Side chains at the interface between a nanobody and a DUF4258 protein

The starting design was a nanobody modelled against a DUF4258 domain-containing protein from Gemmatimonadota, with its CDR3 loop lying along a target strand and CDR2 resting on a neighbouring loop. All structures and binding effects described here were computed, and none was measured.

Target: MGFSEAKRVVVAALRKGNFEHEARETLAEKNLLAVGDVDASEVAGLVLKTRSEDYGESPHHWDQSVVVHTFTPTVREERWYIKVYFVETDGEDRKAMFISVHRAGD

Starting nanobody: QVQLVESGGGSVQPGESLRLSCQASGRDFSSIVFAWYRQAPGKQRELVARISSGGATDYGDSAWGRFTISRDNTRNTVYLQMTSLNVEDTAVYYCNGLNASRGSSGTARRYWGRGTQVTVSS

The predicted pose of the binder on its target:
Amino acid sequence: MGFSEAKRVVVAALRKGNFEHEARETLAEKNLLAVGDVDASEVAGLVLKTRSEDYGESPHHWDQSVVVHTFTPTVREERWYIKVYFVETDGEDRKAMFISVHRAGD
Amino acid sequence: QVQLVESGGGSVQPGESLRLSCQASGRDFSSIVFAWYRQAPGKQRELVARISSGGATDYGDSAWGRFTISRDNTRNTVYLQMTSLNVEDTAVYYCNGLNASRGSSGTARRYWGRGTQVTVSS
């Protein structure tokens, strides 16, 4: 998928409300979007401000064929960690599945 | 292409057990990560249990210690054994599948069953 496409798909999903959150077996993972501490437009802005050198891909720890996209922008001197993967269901637009949305030190 | 059909739901009394089944039709059963989710009236859908293609398991907080997920790749069936049921377990239980082998590049294909009702009441 690559940085430019992943960025575009995540932002579109956030703007349409077409996203969900991964389950909490990852209690160490923090998801401020899921708890409502940041809203979807704020997260879209963080993703848009991510530079290519602050983007990465890694396999999902439960299913290594699933690609996890990581955005780590620094905005107003705060480093953010945003982890997401994509799913599709018959007849529906591609959905973003958020694993992490948090600041460094959170 | 993959269809998931749950069965085994019903009405039971507190303290009793139930076994849910999810029959998967179609291809790629052994490559699919399966999960059980549940949704009680007025609540958000929550993860109950998840089982990887390799058989590793994970449980949501409400299920831990009481429920067991398992899979039978020869019968294309996923199970949820529920014990020590209480009223708070009343919900529709959904089978879920995730298959990266069938999604577009960078996207996994997700499947949902229609759900089976579990009711725990005295």

Numbering runs sequentially along each chain, not by an antibody scheme. In CDR3, Ala108 paired its backbone with the target's Phe86 and Glu88, while Thr107 and Arg110 leaned on target Val87. In CDR2, Arg50 lay against target Trp62 and formed salt bridges with Glu22 and Glu25. Each step made replacements in the nanobody and was compared with the parent sequence, the best design up to that point.

The first step, Asn99 to Arg in CDR3, was predicted to improve binding. Asparagine had made no lasting contact, and arginine only grazed target Asp63. Nearby, however, Ala100, Ser101 and Gly106 gained hydrogen bonds to target Asp63, Glu88 and Val67, respectively. Although some packing was lost, the loop may have settled into a better position. Arg99 was carried forward.

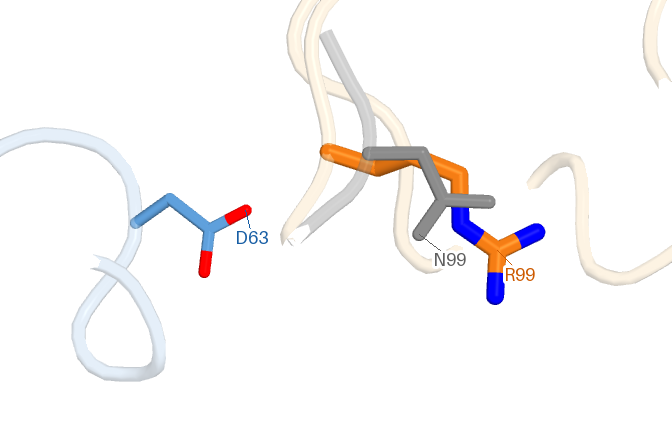
Asn99 to Arg near target Asp63, with the old side chain gray, the new one orange and target residues blue. The close-ups each come from a single predicted structure, whose polar contacts are dashed; some don't hold up in repeat predictions, and the text doesn't count them.

Arg110 to Lys, also in CDR3, underperformed in silico. Arginine had formed salt bridges with target Glu20 and Glu92, packed against Val87 and hydrogen-bonded to Thr89 and the Glu88 backbone. Lysine kept the charge but made only glancing contacts, suggesting that charge alone could not substitute for arginine's longer, branched tip.

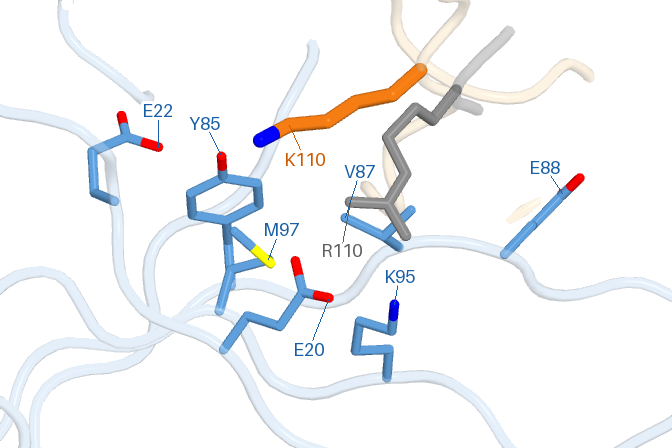
Arg110 to Lys, with target Glu20, Val87 and Glu88.

Together, Val33 to Thr, Leu98 to Tyr, Gly106 to Ser and Arg110 to Gly were predicted to bind far worse. In the parent, Val33 of CDR1 had rested on target Trp62, and Gly106 and Arg110 had made backbone bonds to the target. The variant could not be placed reliably, and no single replacement could be blamed.

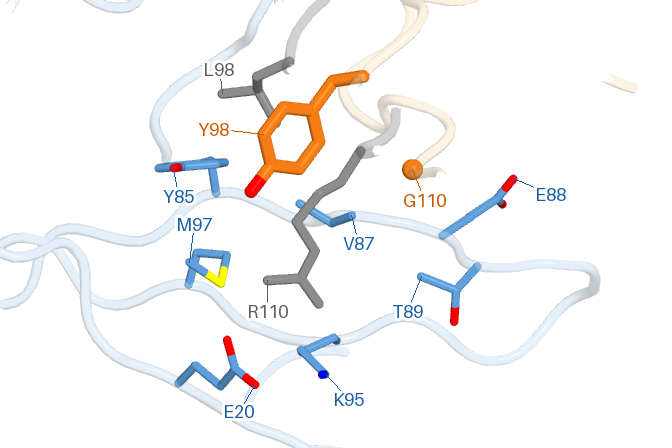
Arg110 to Gly and Leu98 to Tyr, with target Glu20, Tyr85, Val87 and Glu88.

Ser31 to Thr, in CDR1, left predicted binding about the same. Neither residue touched the target consistently, so the extra methyl group had little to act on. Ser31 stayed.

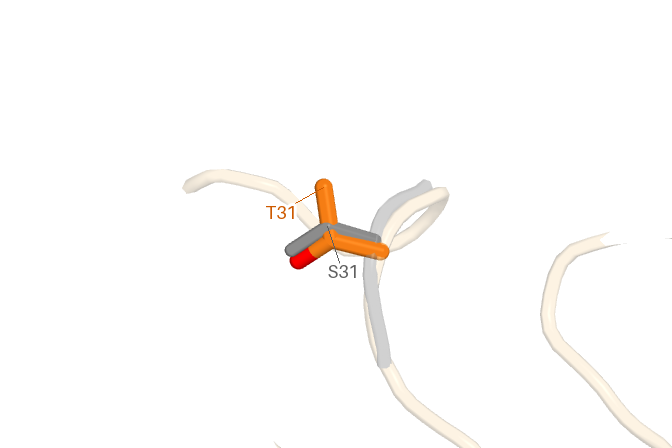
Ser31 to Thr, with no target residue near enough to draw.

With Thr107 to Val, the nanobody outperformed its parent in silico. Both side chains packed against target Phe86, Val87 and Glu88. Valine has much the same shape as threonine but carries a methyl in place of the hydroxyl, which probably suited this partly hydrophobic patch. Val107 joined the parent sequence.

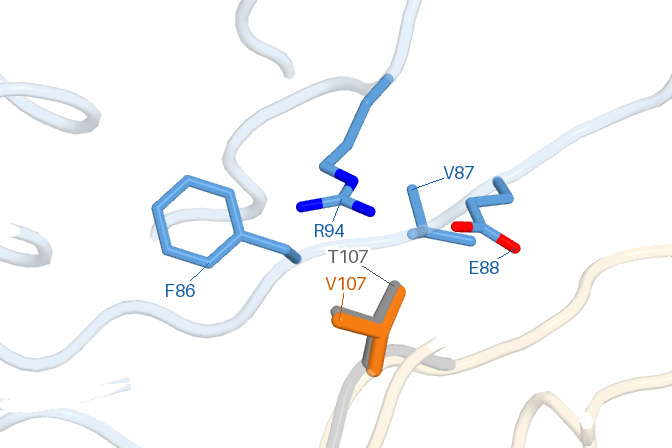
Thr107 to Val, with target Phe86, Val87, Glu88 and Arg94.

Gly103 to Arg, in CDR3, made no appreciable difference to predicted binding. Like the glycine, the arginine found no steady partner on the target, and the parent was retained.

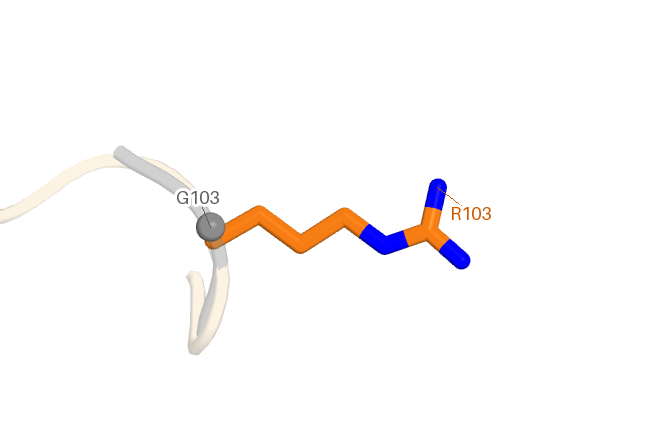
Gly103 to Arg, with no target residue within drawing range.

The combination of Arg50 to Tyr, Ser52 to Phe, Asp58 to Asn and Ser104 to Glu was predicted to impair binding. Phe52 packed more closely on target Trp62, but positions 50 and 58 lost their contact with it, and the salt bridge from Arg50 to target Glu25 disappeared. Ser104 had hydrogen-bonded to target Glu88 and Arg94; glutamate paired with Arg94 but brought a like charge close to Glu88. Any of these changes could have contributed.

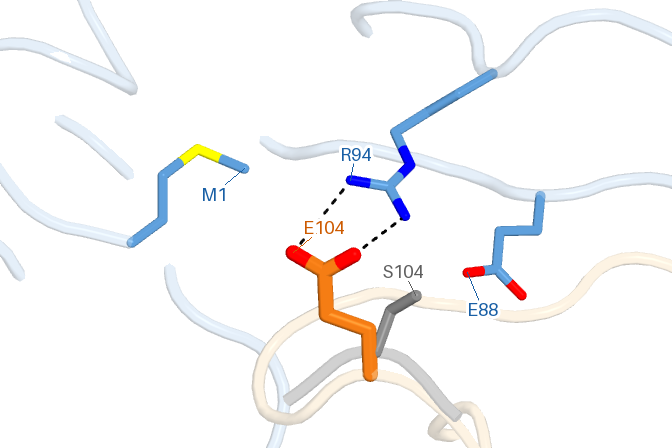
Ser104 to Glu, with target Met1, Glu88 and Arg94.

Val107 to Asp was predicted to bind worse. Aspartate gained a salt bridge with target Arg94 but gave up valine's packing on Val87 and Glu88, and the nanobody's Ser104 lost its hydrogen bonds. The ranking of valine above both threonine and aspartate suggested that nonpolar packing mattered more here than charge pairing.

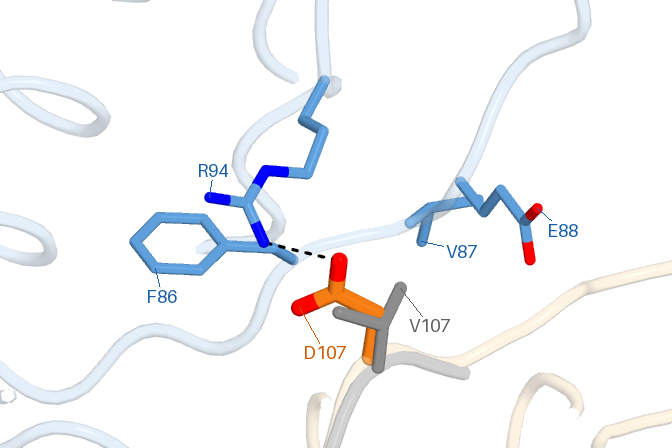
Val107 to Asp, with target Phe86, Val87, Glu88 and Arg94.

Arg110 to Trp underperformed in silico. The ring lay against target Val87 and Met97, but arginine's salt bridges and hydrogen bonds were gone. A new salt bridge from framework Arg45 to target Glu20 apparently did not compensate.

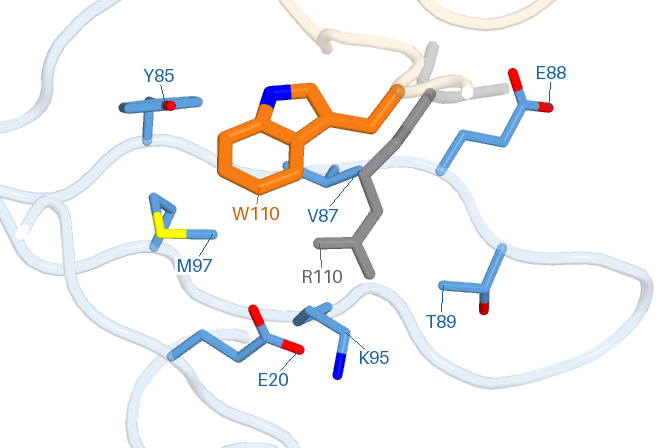
Arg110 to Trp, with target Glu20, Val87, Glu88 and Met97.

For Ala108 to Thr, the prediction was far worse binding. The backbone bonds to target Phe86 and Glu88 survived, but alanine's packing against Val66, Tyr85 and Val87 did not. The nanobody's Ala100, Ser101 and Ser104 also lost hydrogen bonds. A branched side chain was probably too bulky for this spot and displaced the loop.

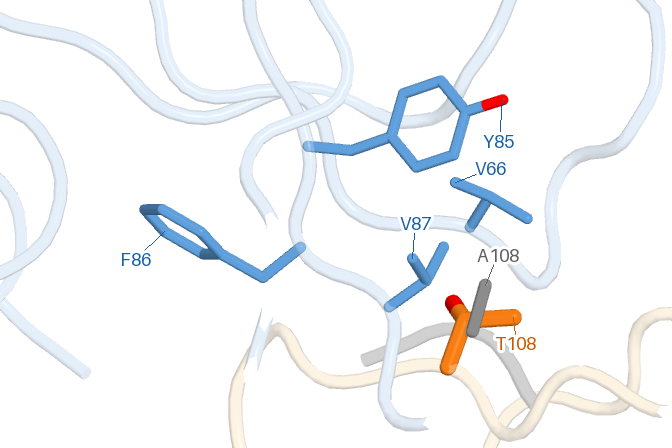
Ala108 to Thr, with target Val66, Tyr85, Phe86 and Val87.

Arg50 to Val, Leu98 to Lys, Gly106 to Leu and Ala108 to Gly were jointly predicted to impair binding severely. They removed the charge that paired with target Glu25 and the methyl that nestled against Tyr85, while adding bulk beside Val67. No trustworthy arrangement of the complex emerged, leaving their separate effects unknown.

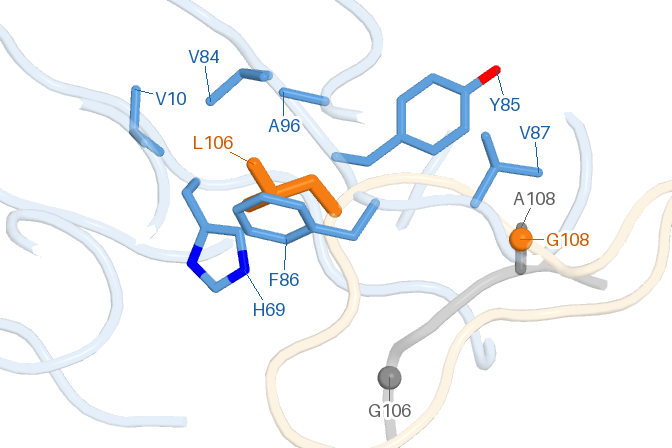
Ala108 to Gly and Gly106 to Leu, with the variant laid onto the parent's pose beside target His69, Tyr85, Phe86 and Val87.

Arg110 to Leu was predicted to bind worse. Leucine preserved the packing on target Val87 but none of arginine's polar contacts, and the nanobody's Ser104 lost its bond to target Glu88. Hydrophobic contact here seemed insufficient by itself to repay those losses.

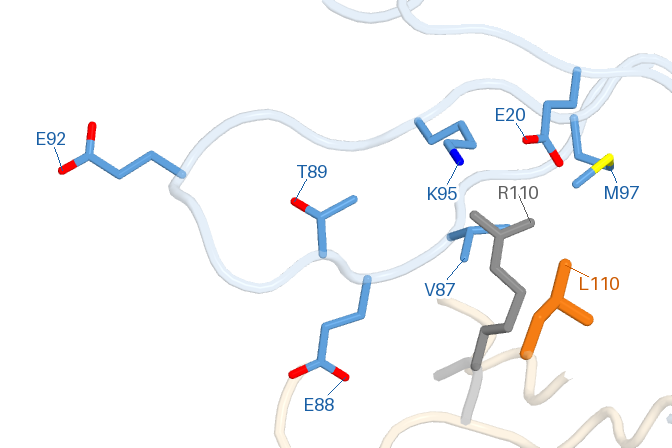
Arg110 to Leu, with target Glu20, Val87, Glu88 and Glu92.

A step combining Val33 to Tyr, Ala56 to Met, Ala100 to Arg and Gly106 to Thr underperformed by a wide margin in silico. The larger side chains all found target surface, at Trp62, Asp63, Ser65 or Val67. Yet the backbone bonds from positions 100 and 106 vanished, as did the bonds from Ser101 and Ser104 to target Glu88. The added bulk may have pushed CDR3 out of place.

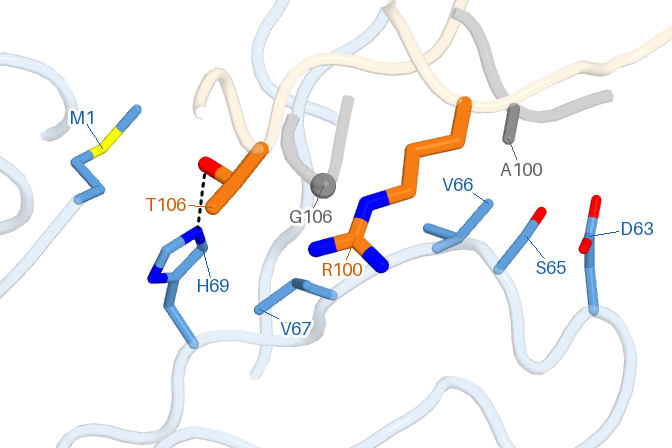
Gly106 to Thr and Ala100 to Arg, with target Asp63, Ser65, Val66 and Val67.

Arg99 to Lys, Ala100 to Met, Ser101 to Val and Gly106 to Glu, all in CDR3, were together predicted to bind much worse. Positions 100, 101 and 106 had supplied hydrogen bonds to target Asp63, Glu88 and Val67. The variant's position on the target was too uncertain to show which loss, if any, was responsible.

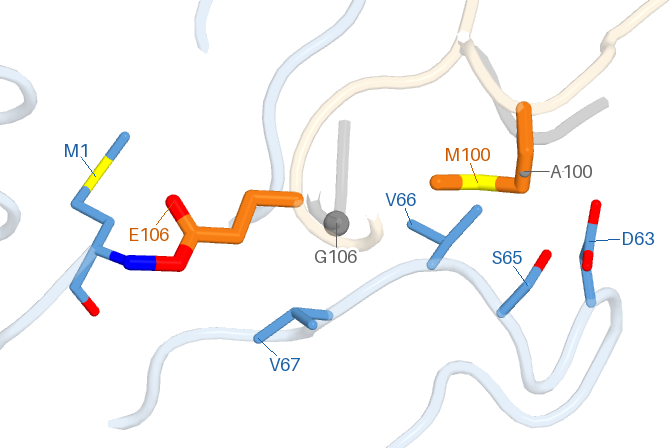
Gly106 to Glu and Ala100 to Met, with target Asp63, Ser65, Val66 and Val67.

Ser104 to Trp was predicted to impair binding greatly. Serine's hydroxyl had bonded to target Glu88 and Arg94, whereas tryptophan merely brushed Met1. The nanobody's Ser101 also let go of Glu88, suggesting that a large ring disrupted this polar cluster.

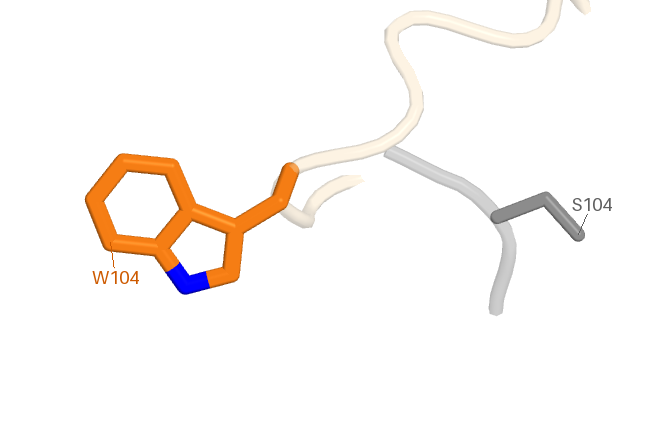
Ser104 to Trp, with the parent laid onto the new pose and no target residue close enough to draw.

Leu98 to Phe, Gly103 to Arg, Ser104 to Thr and Arg110 to Ile together outperformed the parent in silico. Leucine had only skimmed target Tyr85 and Val87, but Phe98 packed against His60, Trp62, Asp63, Val66 and Tyr85. Arg103, which had no effect alone, now formed a salt bridge with target Glu88, and Thr104 kept a hydrogen bond to it. Ile110 retained only the packing on Val87. The new contacts plausibly outweighed those lost with Arg110, though no replacement could be credited individually. All four were carried forward.

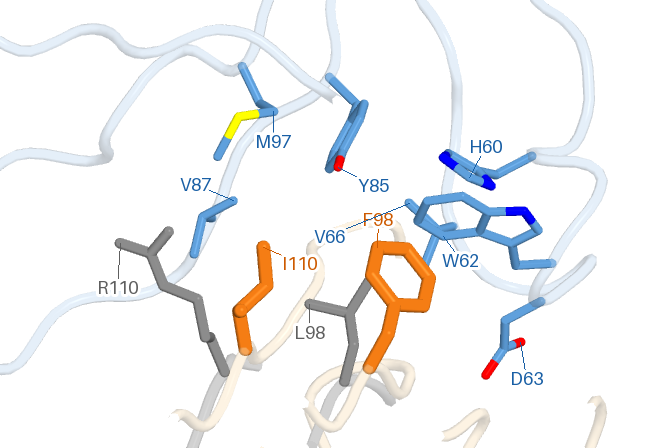
Arg110 to Ile and Leu98 to Phe, with target His60, Trp62, Val66, Tyr85 and Val87.

Arg99 to Pro was predicted to bind far worse. Both residues only grazed target Asp63, and the loss of the salt bridge from Arg50 to target Glu25 hardly explained so large a drop. Proline restricts the backbone and may have strained the base of CDR3. Arg99 stayed.

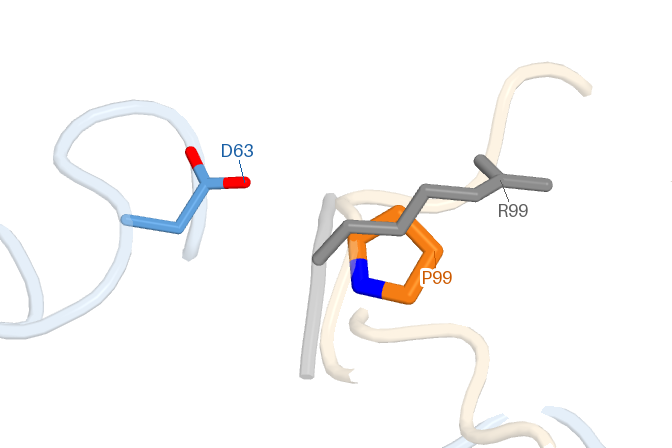
Arg99 to Pro, with target Asp63.

The best design overall carried Phe98, Arg99, Arg103, Thr104, Val107 and Ile110. It was predicted to bind far better than the start, and its interface was modelled with confidence.

Final nanobody: QVQLVESGGGSVQPGESLRLSCQASGRDFSSIVFAWYRQAPGKQRELVARISSGGATDYGDSAWGRFTISRDNTRNTVYLQMTSLNVEDTAVYYCNGFRASRRTSGVARIYWGRGTQVTVSS

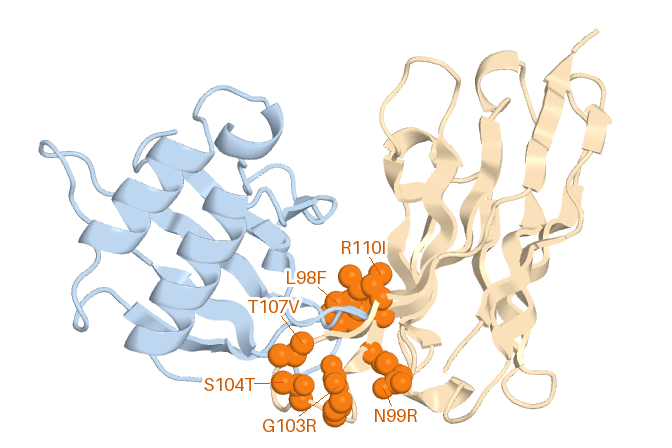
The final complex, with the target pale blue, the nanobody pale orange and side chains that differ from the start as orange spheres.

Against this target, the predictions favored a CDR3 held by backbone bonds to target Val67, Phe86 and Glu88, with a compact nonpolar valine at position 107 and a small alanine at 108. They favored arginine at 99, apparently for its effect on the loop, and small hydroxyl side chains at 101 and 104 facing target Glu88. Phe98 in the aromatic patch around target Trp62 and Tyr85, Arg103 beside Glu88 and Ile110 on Val87 were supported only as a group with Thr104; without those companions, arginine was the best residue tried at 110. Outside CDR3, the best design kept Arg50 between target Glu25 and Trp62.

The predictions argued against proline at 99, a large ring at 104, an acid at 107 and branching at 108. Every variant that enlarged Gly106 or Ala100, or removed Arg50, also fared worse, although these changes were never tested alone.